Q: The target is an Hpt sensor hybrid histidine kinase from Bacteroidota, possibly a single domain of it: MEIFSIDNIASTTDRWEDKVILIVEDVESNYLFLAATLRRSGASLVWARQGEEAIEMIKSGRKFDLVLMDVQLAGMDGYEVTSKIKELRPDLPIVAQTAYAMLGEKEKSYNAGCDDYLAKPIRPSLLIQTISKYL

The starting minibinder is: NKLEKKVKEVSKEIREDLEALGIDEEPKSKEELSLREKIADKVLESYRDEPEAVKIVKKEWEKKIKEEKKRLEKQ

Folding the sequences together gives this model.
């Protein structure tokens, strides 16, 4: 009997049909990478291209179960966006996507209120493994 | 040997990621192909600590891209 990782992409098929993930990402190819990784999960994906857009969506009272936050957004600091979202919804899990080479990014992520983080470049299976802890 | 087995195993993992993301499917347009190239590059970069496996899969992927570009240009 082979041992399979419970958190690989194939193991997520239809697992998150009732879940809504907000993806805050200003670069289309980065968003498409995340969407492709989650394409079979059943999750509904909502794309915010700017920090202000994400905050407005949160204020609208829309249902979200998790936020994938690219902290390197153009215009608004992604950590600032994180702090504002946590003020509005303290219990909403936020997973940061951080630059691999930046020392102190883990501490910054947690200080802003992120529940977890992923250092770029992100393996698809690690993305699934990480967010499954919160869904 | 152990190194050859590991390279084969990681290469299989990379191919499975590409398949699961749907970027190995036949693209309908040059724009779609370009976006798939960018996504595939991100997958390969995420395995940069396994350079021998990346080299093998990247070569296969580049060959596939060349063939698909020819198909899309031929009407």
């Amino acid at each position: 009997m082979e041992i399979f990782s419970i958190d690989n992409i194939a193991s997520t098929t239809d697992r998150w049909e009732d879940k809504v993930i907000l993806i805050v990402e200003d670069v289309e190819s980065n968003y498409l990478f995340l969407a492709a990784t989650l394409r079979r999960s059943g999750a509904s994906l909502v794309w915010a291209r700017q920090g202000e857009e994400a905050i407005e969506m949160i204020k609208s009272g829309r249902k979200f179960d998790l936020v994938l936050m690219d902290v390197q957004l153009a215009g608004m600091d992604g950590y600032e966006v994180t702090s504002k979202i946590k003020e509005l919804r303290p219990d909403l899990p936020i997973v940061a996507q951080t630059a691999y080479a930046m020392l102190g990014e883990k501490e910054k992520s947690y200080n802003a209120g992120c529940d977890d983080y992923l250092a770029k470049p992100i393996r698809p299976s690690l993305l699934i493994q990480t967010i499954s802890k919160y869904l | 040997n152990k190194l050859e087995k590991k390279v084969k195993e990681v290469s299989k993992e990379i191919r499975e990621d590409l398949e699961a993301l749907g970027i190995d499917e036949e693209p309908k347009s040059k724009e779609e192909l370009s976006l798939r190239e960018k996504i595939a590059d991100k997958v390969l970069e995420s395995y940069r600590d396994e350079p021998e496996a990346v080299k093998i899969v990247k070569k296969e992927w580049e060959k596939k891209i060349k063939e698909e570009k020819k198909r899309l240009e031929k009407q």

A: All structures and binding effects here are computed predictions, not laboratory measurements.

Q: Which is predicted to bind more tightly, the running best, for now the starting design, or its A20K+E25A+E45Q variant?

A: The starting design. Its A20 backbone hydrogen-bonds to target R39, its loop residue E25 forms a salt bridge with that arginine, and E45 touches target P121. The variant cannot be placed reliably. Removing an acid and adding a lysine near R39 may be unfavorable, but the substitutions are not tested separately.

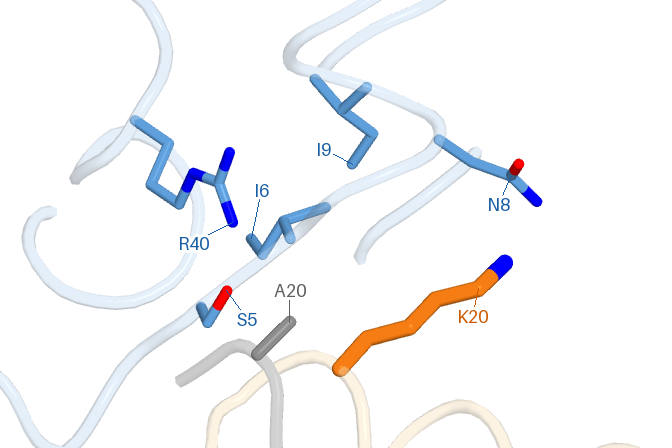
A20K is shown with target S5, I6, I9 and R40, with the old side chain gray, the new one orange and target residues blue. Here and below, any dashes link polar atoms that lie close in one sampled model; the discussion ignores those that don't recur across predictions.

Q: Does E45H improve predicted binding?

A: No, it is about the same. Histidine in the binder's second helix rests against target P121 as glutamate does, suggesting that this contact needs no negative charge. E45 stays.

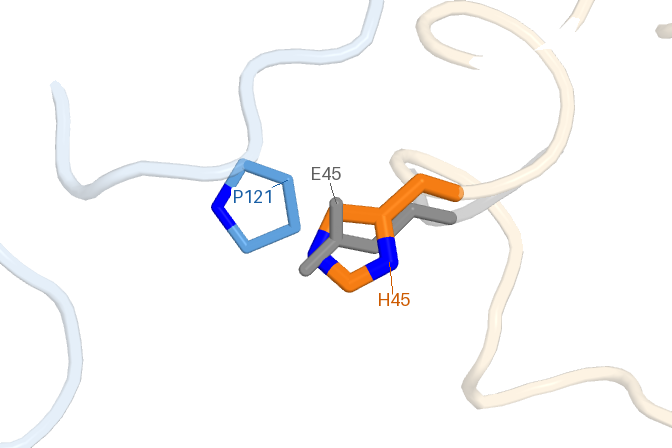
E45H is shown with target P121.

Q: Which way does predicted binding move with Y47R?

A: Sharply downward. Y47, at the end of the second helix, lies against target R123, and the variant has no dependable docking position. Replacing a ring with a positive charge beside an arginine plausibly trades packing for repulsion.

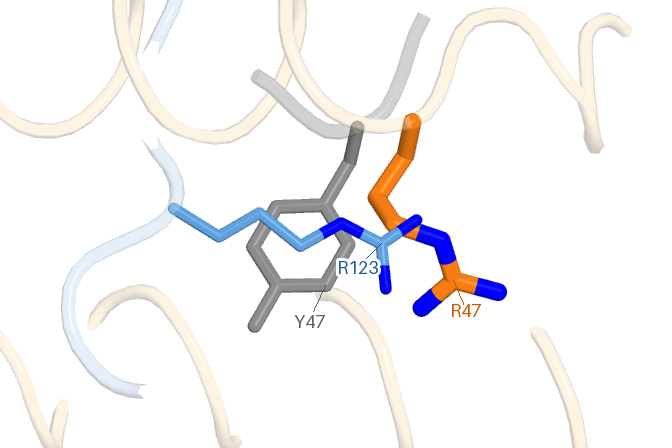
Y47R is shown with target R123, with the variant laid onto the earlier design's pose.

Q: If I23L+K42Y were the only difference from the running best, would predicted binding remain the same?

A: No, it would increase, and both substitutions are carried forward. Binder K42 touches target S29, N30 and F33 and hydrogen-bonds to N30. Tyrosine keeps F33 but turns toward P121 and I122, hydrogen-bonding to the I122 backbone. Loop position 23 makes no consistent contact with either side chain here. The tyrosine's new contacts may help, but neither substitution is isolated.

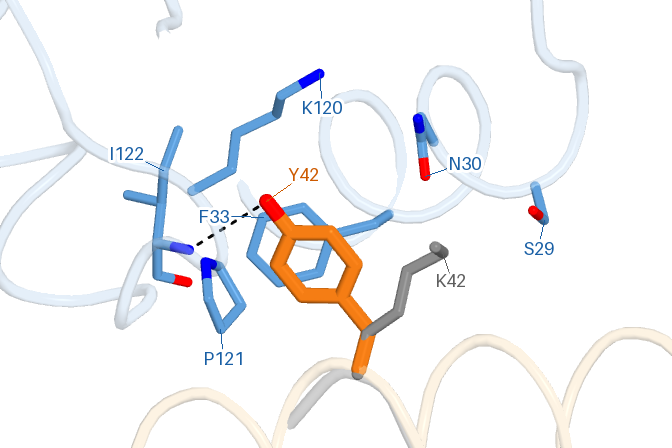
K42Y is shown with target S29, N30, F33, P121 and I122.

Q: What is the expected effect of A20D+Y42K+R48Q?

A: It is expected to enhance binding, and this becomes the running best. In the first helix, D20 keeps alanine's backbone hydrogen bond to target R39 but loses a contact with I9. K42 regains its earlier contacts, including the bond to N30. In the loop, Q48 touches target P121, whereas arginine also reaches Y100. A more negative binder may suit target R39 and R123, though the combined result cannot rank lysine against tyrosine at 42.

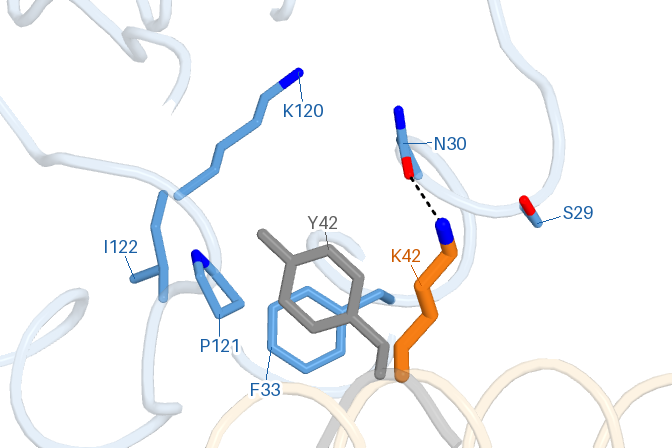
Y42K is shown with target S29, N30, F33, P121 and I122.

Q: Does L35Q compromise predicted binding relative to the running best?

A: No, it is an improvement, and it is kept. Both side chains meet target L32 from the second helix, and binder K38 now touches target S29. Glutamine may offer enough carbon chain for L32 while its polar tip suits a partly exposed spot, but the contacts do not settle the reason.

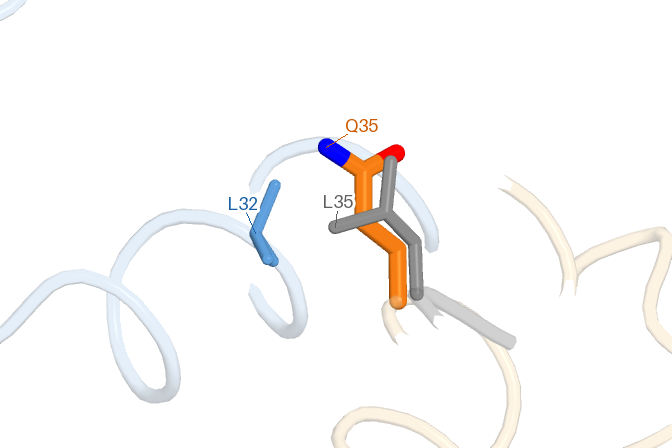
L35Q is shown with target L32.

Q: Between D20S+Q48R and the running best, which has the tighter predicted binding?

A: The running best, by a wide margin. S20 loses the backbone hydrogen bond to target R39 and only grazes A36 and R39. R48 sits more fully against target P121 than glutamine does, yet the variant still falls behind. The lost bond or the more positive charge could be responsible.

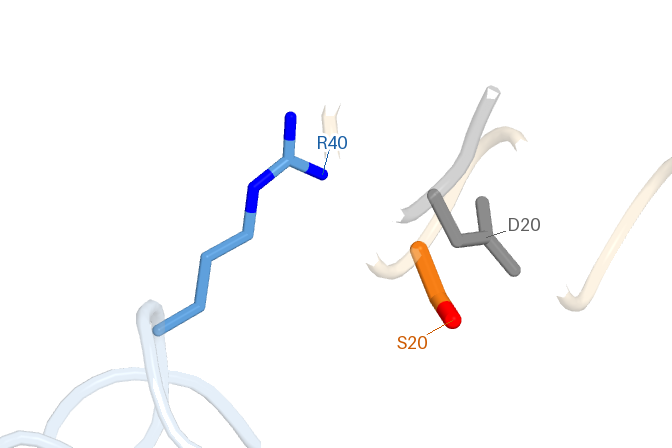
D20S is shown with target R40.

Q: Is S46W predicted to make a better binder?

A: No, a much worse one. Binder S46 fits against target P121 and R123, with its backbone hydrogen-bonded to R123. Tryptophan reaches F33, P121 and I122 but gives up R123, which instead meets binder E13 and forms salt bridges with E16 and D17. Binder K38, I39 and K42 lose target S29, A36 and N30, respectively. The bulky ring seems to disturb the seating of the second helix.

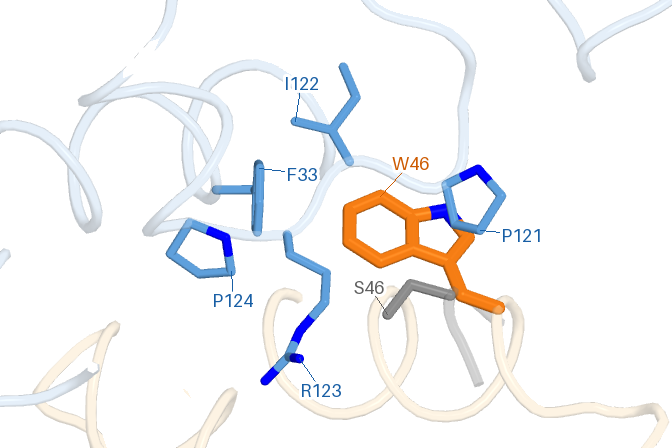
S46W is shown with target F33, P121, I122, R123 and P124.

Q: In which direction does K42E move predicted binding?

A: Steeply down. Glutamate keeps only target F33, losing S29 and the hydrogen bond to N30. Binder L21 also loses F33 and K38 loses S29, despite a new salt bridge from binder E13 to target R123. Lysine and tyrosine both donate a hydrogen bond from this position, so glutamate's shorter reach and inability to donate may explain the drop.

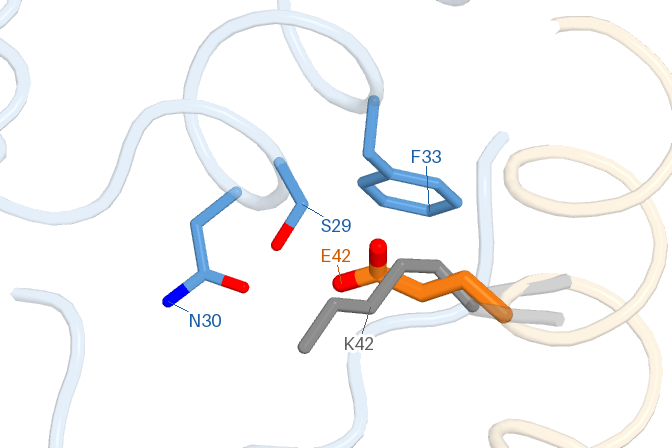
K42E is shown with target S29, N30 and F33.

Q: Would predicted binding stay the same with D17M+E25I+S46N?

A: No, it would decrease greatly, and the modelled placement is unreliable. In the running best, D17 touches target P124, E25 pairs with R39, and S46 nestles against P121 and R123. Removing acids near the target's arginines and enlarging the serine could all hurt, but their shares are unknown.

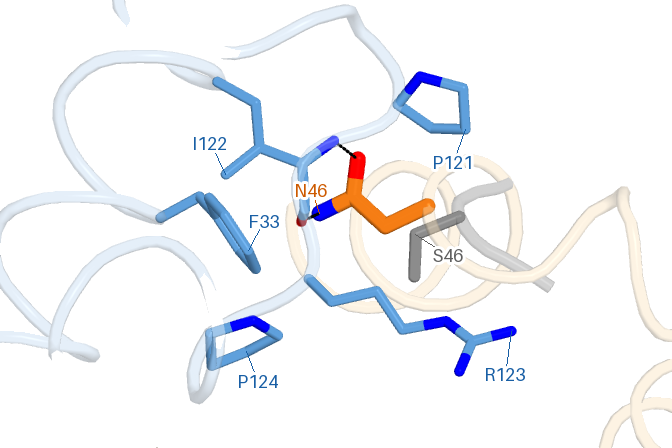
S46N is shown with target F33, P121, I122, R123 and P124.

Q: In short, what should I expect from I39A?

A: Binding is expected to diminish greatly. From the middle of the second helix, I39 covers target L32, F33 and A36, and with alanine no convincing complex emerges. A methyl group is probably too small to fill this hydrophobic patch.

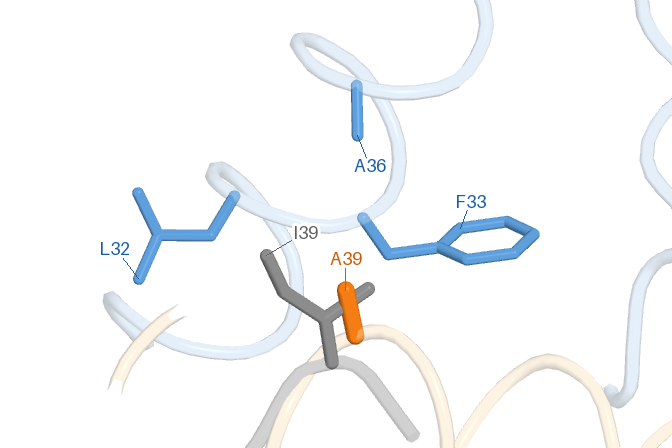
I39A is shown with target L32, F33 and A36.

Q: Is Y47Q predicted to compromise binding?

A: Yes, severely. Glutamine does not sustain tyrosine's contact with target R123, and binder S46 loses its backbone bond to that arginine. Binder K38 and I39 also lose target S29 and A36. A new salt bridge from D17 to target R123 and a contact from D20 to target I9 do not compensate. Since glutamine is neutral, the trouble at 47 seems to go beyond charge repulsion.

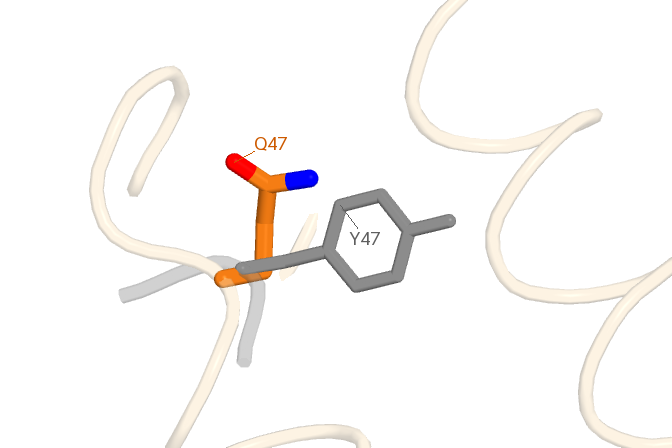
Y47Q is shown with the old binder laid onto the new pose, and no target residue is close enough to be drawn.

Q: Compare Y47F with the running best: which is predicted to bind more tightly?

A: Neither; they look equivalent, so Y47 stays. Phenylalanine preserves the contact with target R123, and binder D20 picks up target I9. Together with the arginine and glutamine variants, this suggests that the aromatic ring matters, perhaps through a cation–π interaction, while the hydroxyl is dispensable.

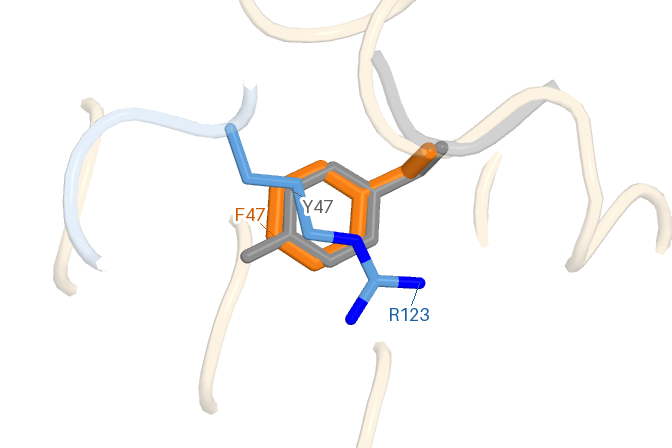
Y47F is shown with target R123.

Q: Does R36M make this a better binder in the predictions?

A: Yes, and it joins the running best. Arginine at this second-helix position has no lasting contact with the target, whereas methionine reaches F4 in a target loop. Its flexible, nonpolar side chain suits a phenyl ring and probably extends the hydrophobic interface.

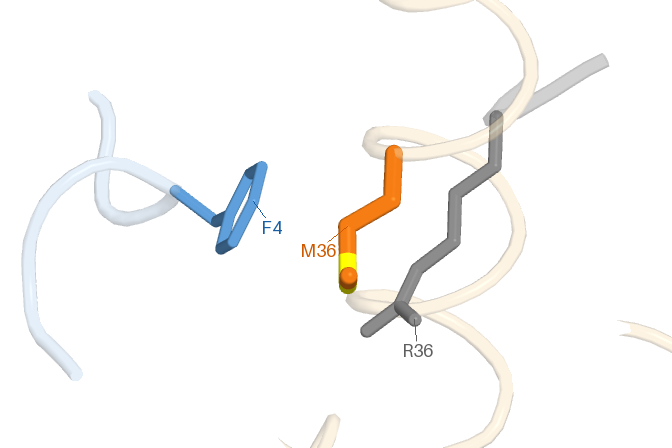
R36M is shown with target F4.

Q: Where does predicted binding go with E25F?

A: Far downward. The salt bridge to target R39 disappears, and phenylalanine finds no stable partner. The binder shifts, with I39 losing target F33 and both E45 and S46 losing P121. This suggests that the loop's charge pair helps position the whole binder.

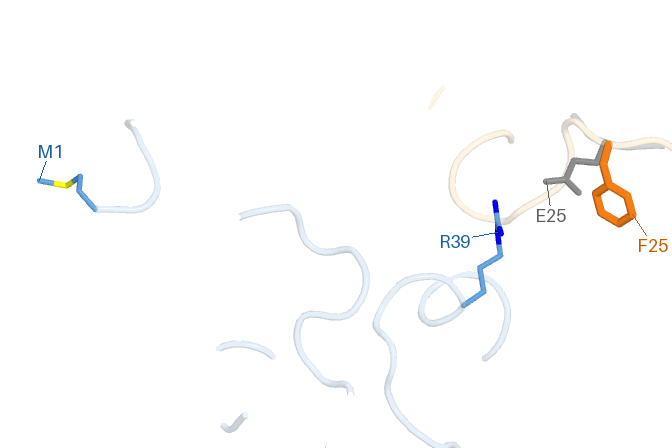
E25F is shown with target M1 and R39.

Q: With L21H+L23P+S46N, would predicted binding be unchanged?

A: No, it would fall a long way, with no trustworthy binding arrangement. In the running best, L21 sits among target F33, A36, T37 and P124, L23 now touches F4, and S46 meets P121 and R123. Histidine brings polarity to a largely nonpolar pocket, proline constrains the loop, and asparagine may crowd position 46. Any of these could contribute.

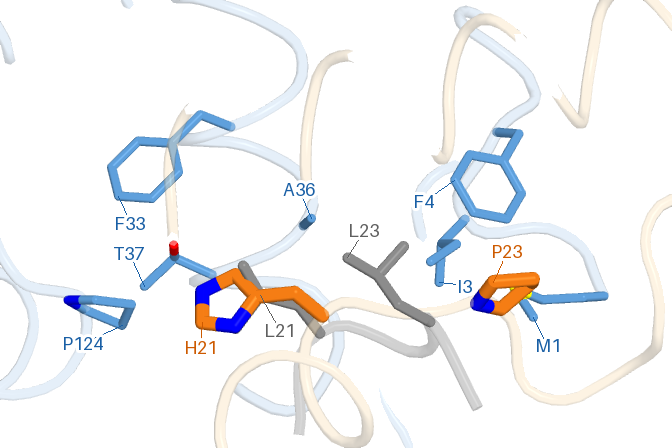
L21H and L23P are shown with target F4, F33, A36, T37 and P124, with the variant laid onto the earlier design's pose.

Q: What effect is expected from L21I+E25L?

A: A large loss of binding is expected. I21 keeps target A36, T37 and P124 and gains a backbone hydrogen bond to R39, but loses F33. L25 only brushes F4 and R39, with no salt bridge. The binder moves, and its K38 loses both target S29 and a salt bridge with E28. Losing E25 could be enough, given E25F, so isoleucine's own effect is uncertain.

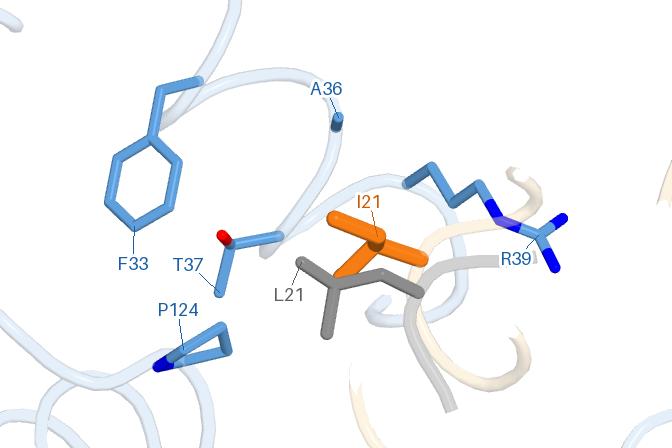
L21I is shown with target F33, A36, T37, R39 and P124.

Q: Which design is best overall?

A: The one carrying A20D+I23L+L35Q+R36M+R48Q, with K42 restored. It is predicted to bind far better than the start, with a confidently modelled interface: NKLEKKVKEVSKEIREDLEDLGLDEEPKSKEELSQMEKIADKVLESYQDEPEAVKIVKKEWEKKIKEEKKRLEKQ

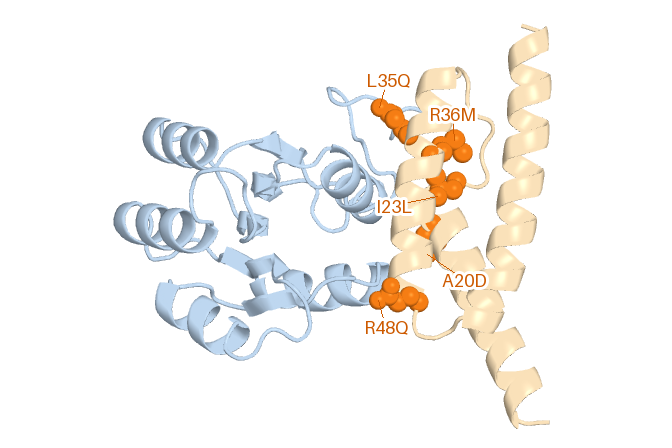
The final complex is shown with the target pale blue, the binder pale orange and side chains that differ from the start as orange spheres.

Q: What does this target want from a binder?

A: The predictions favor a hydrophobic center, with binder L21 and I39 covering target F33 and A36, V43 also against F33, and M36 and L23 extending toward F4. Polar glutamine is favored over leucine at 35, beside target L32.

Around that center, they favor an acid at binder position 25 for target R39, alongside the backbone bond from position 20. Position 42 appears to suit a long hydrogen-bond donor, such as lysine reaching target N30. At target R123, they favor a small serine at 46 and an aromatic ring at 47, with binder D49 supplying a salt bridge. Position 45 accepts glutamate or histidine.

The predictions argue against shrinking I39 to alanine, removing the charge at 25, putting glutamate at 42, adding bulk at 46 or losing the ring at 47. New contacts elsewhere do not make up for those losses in these variants.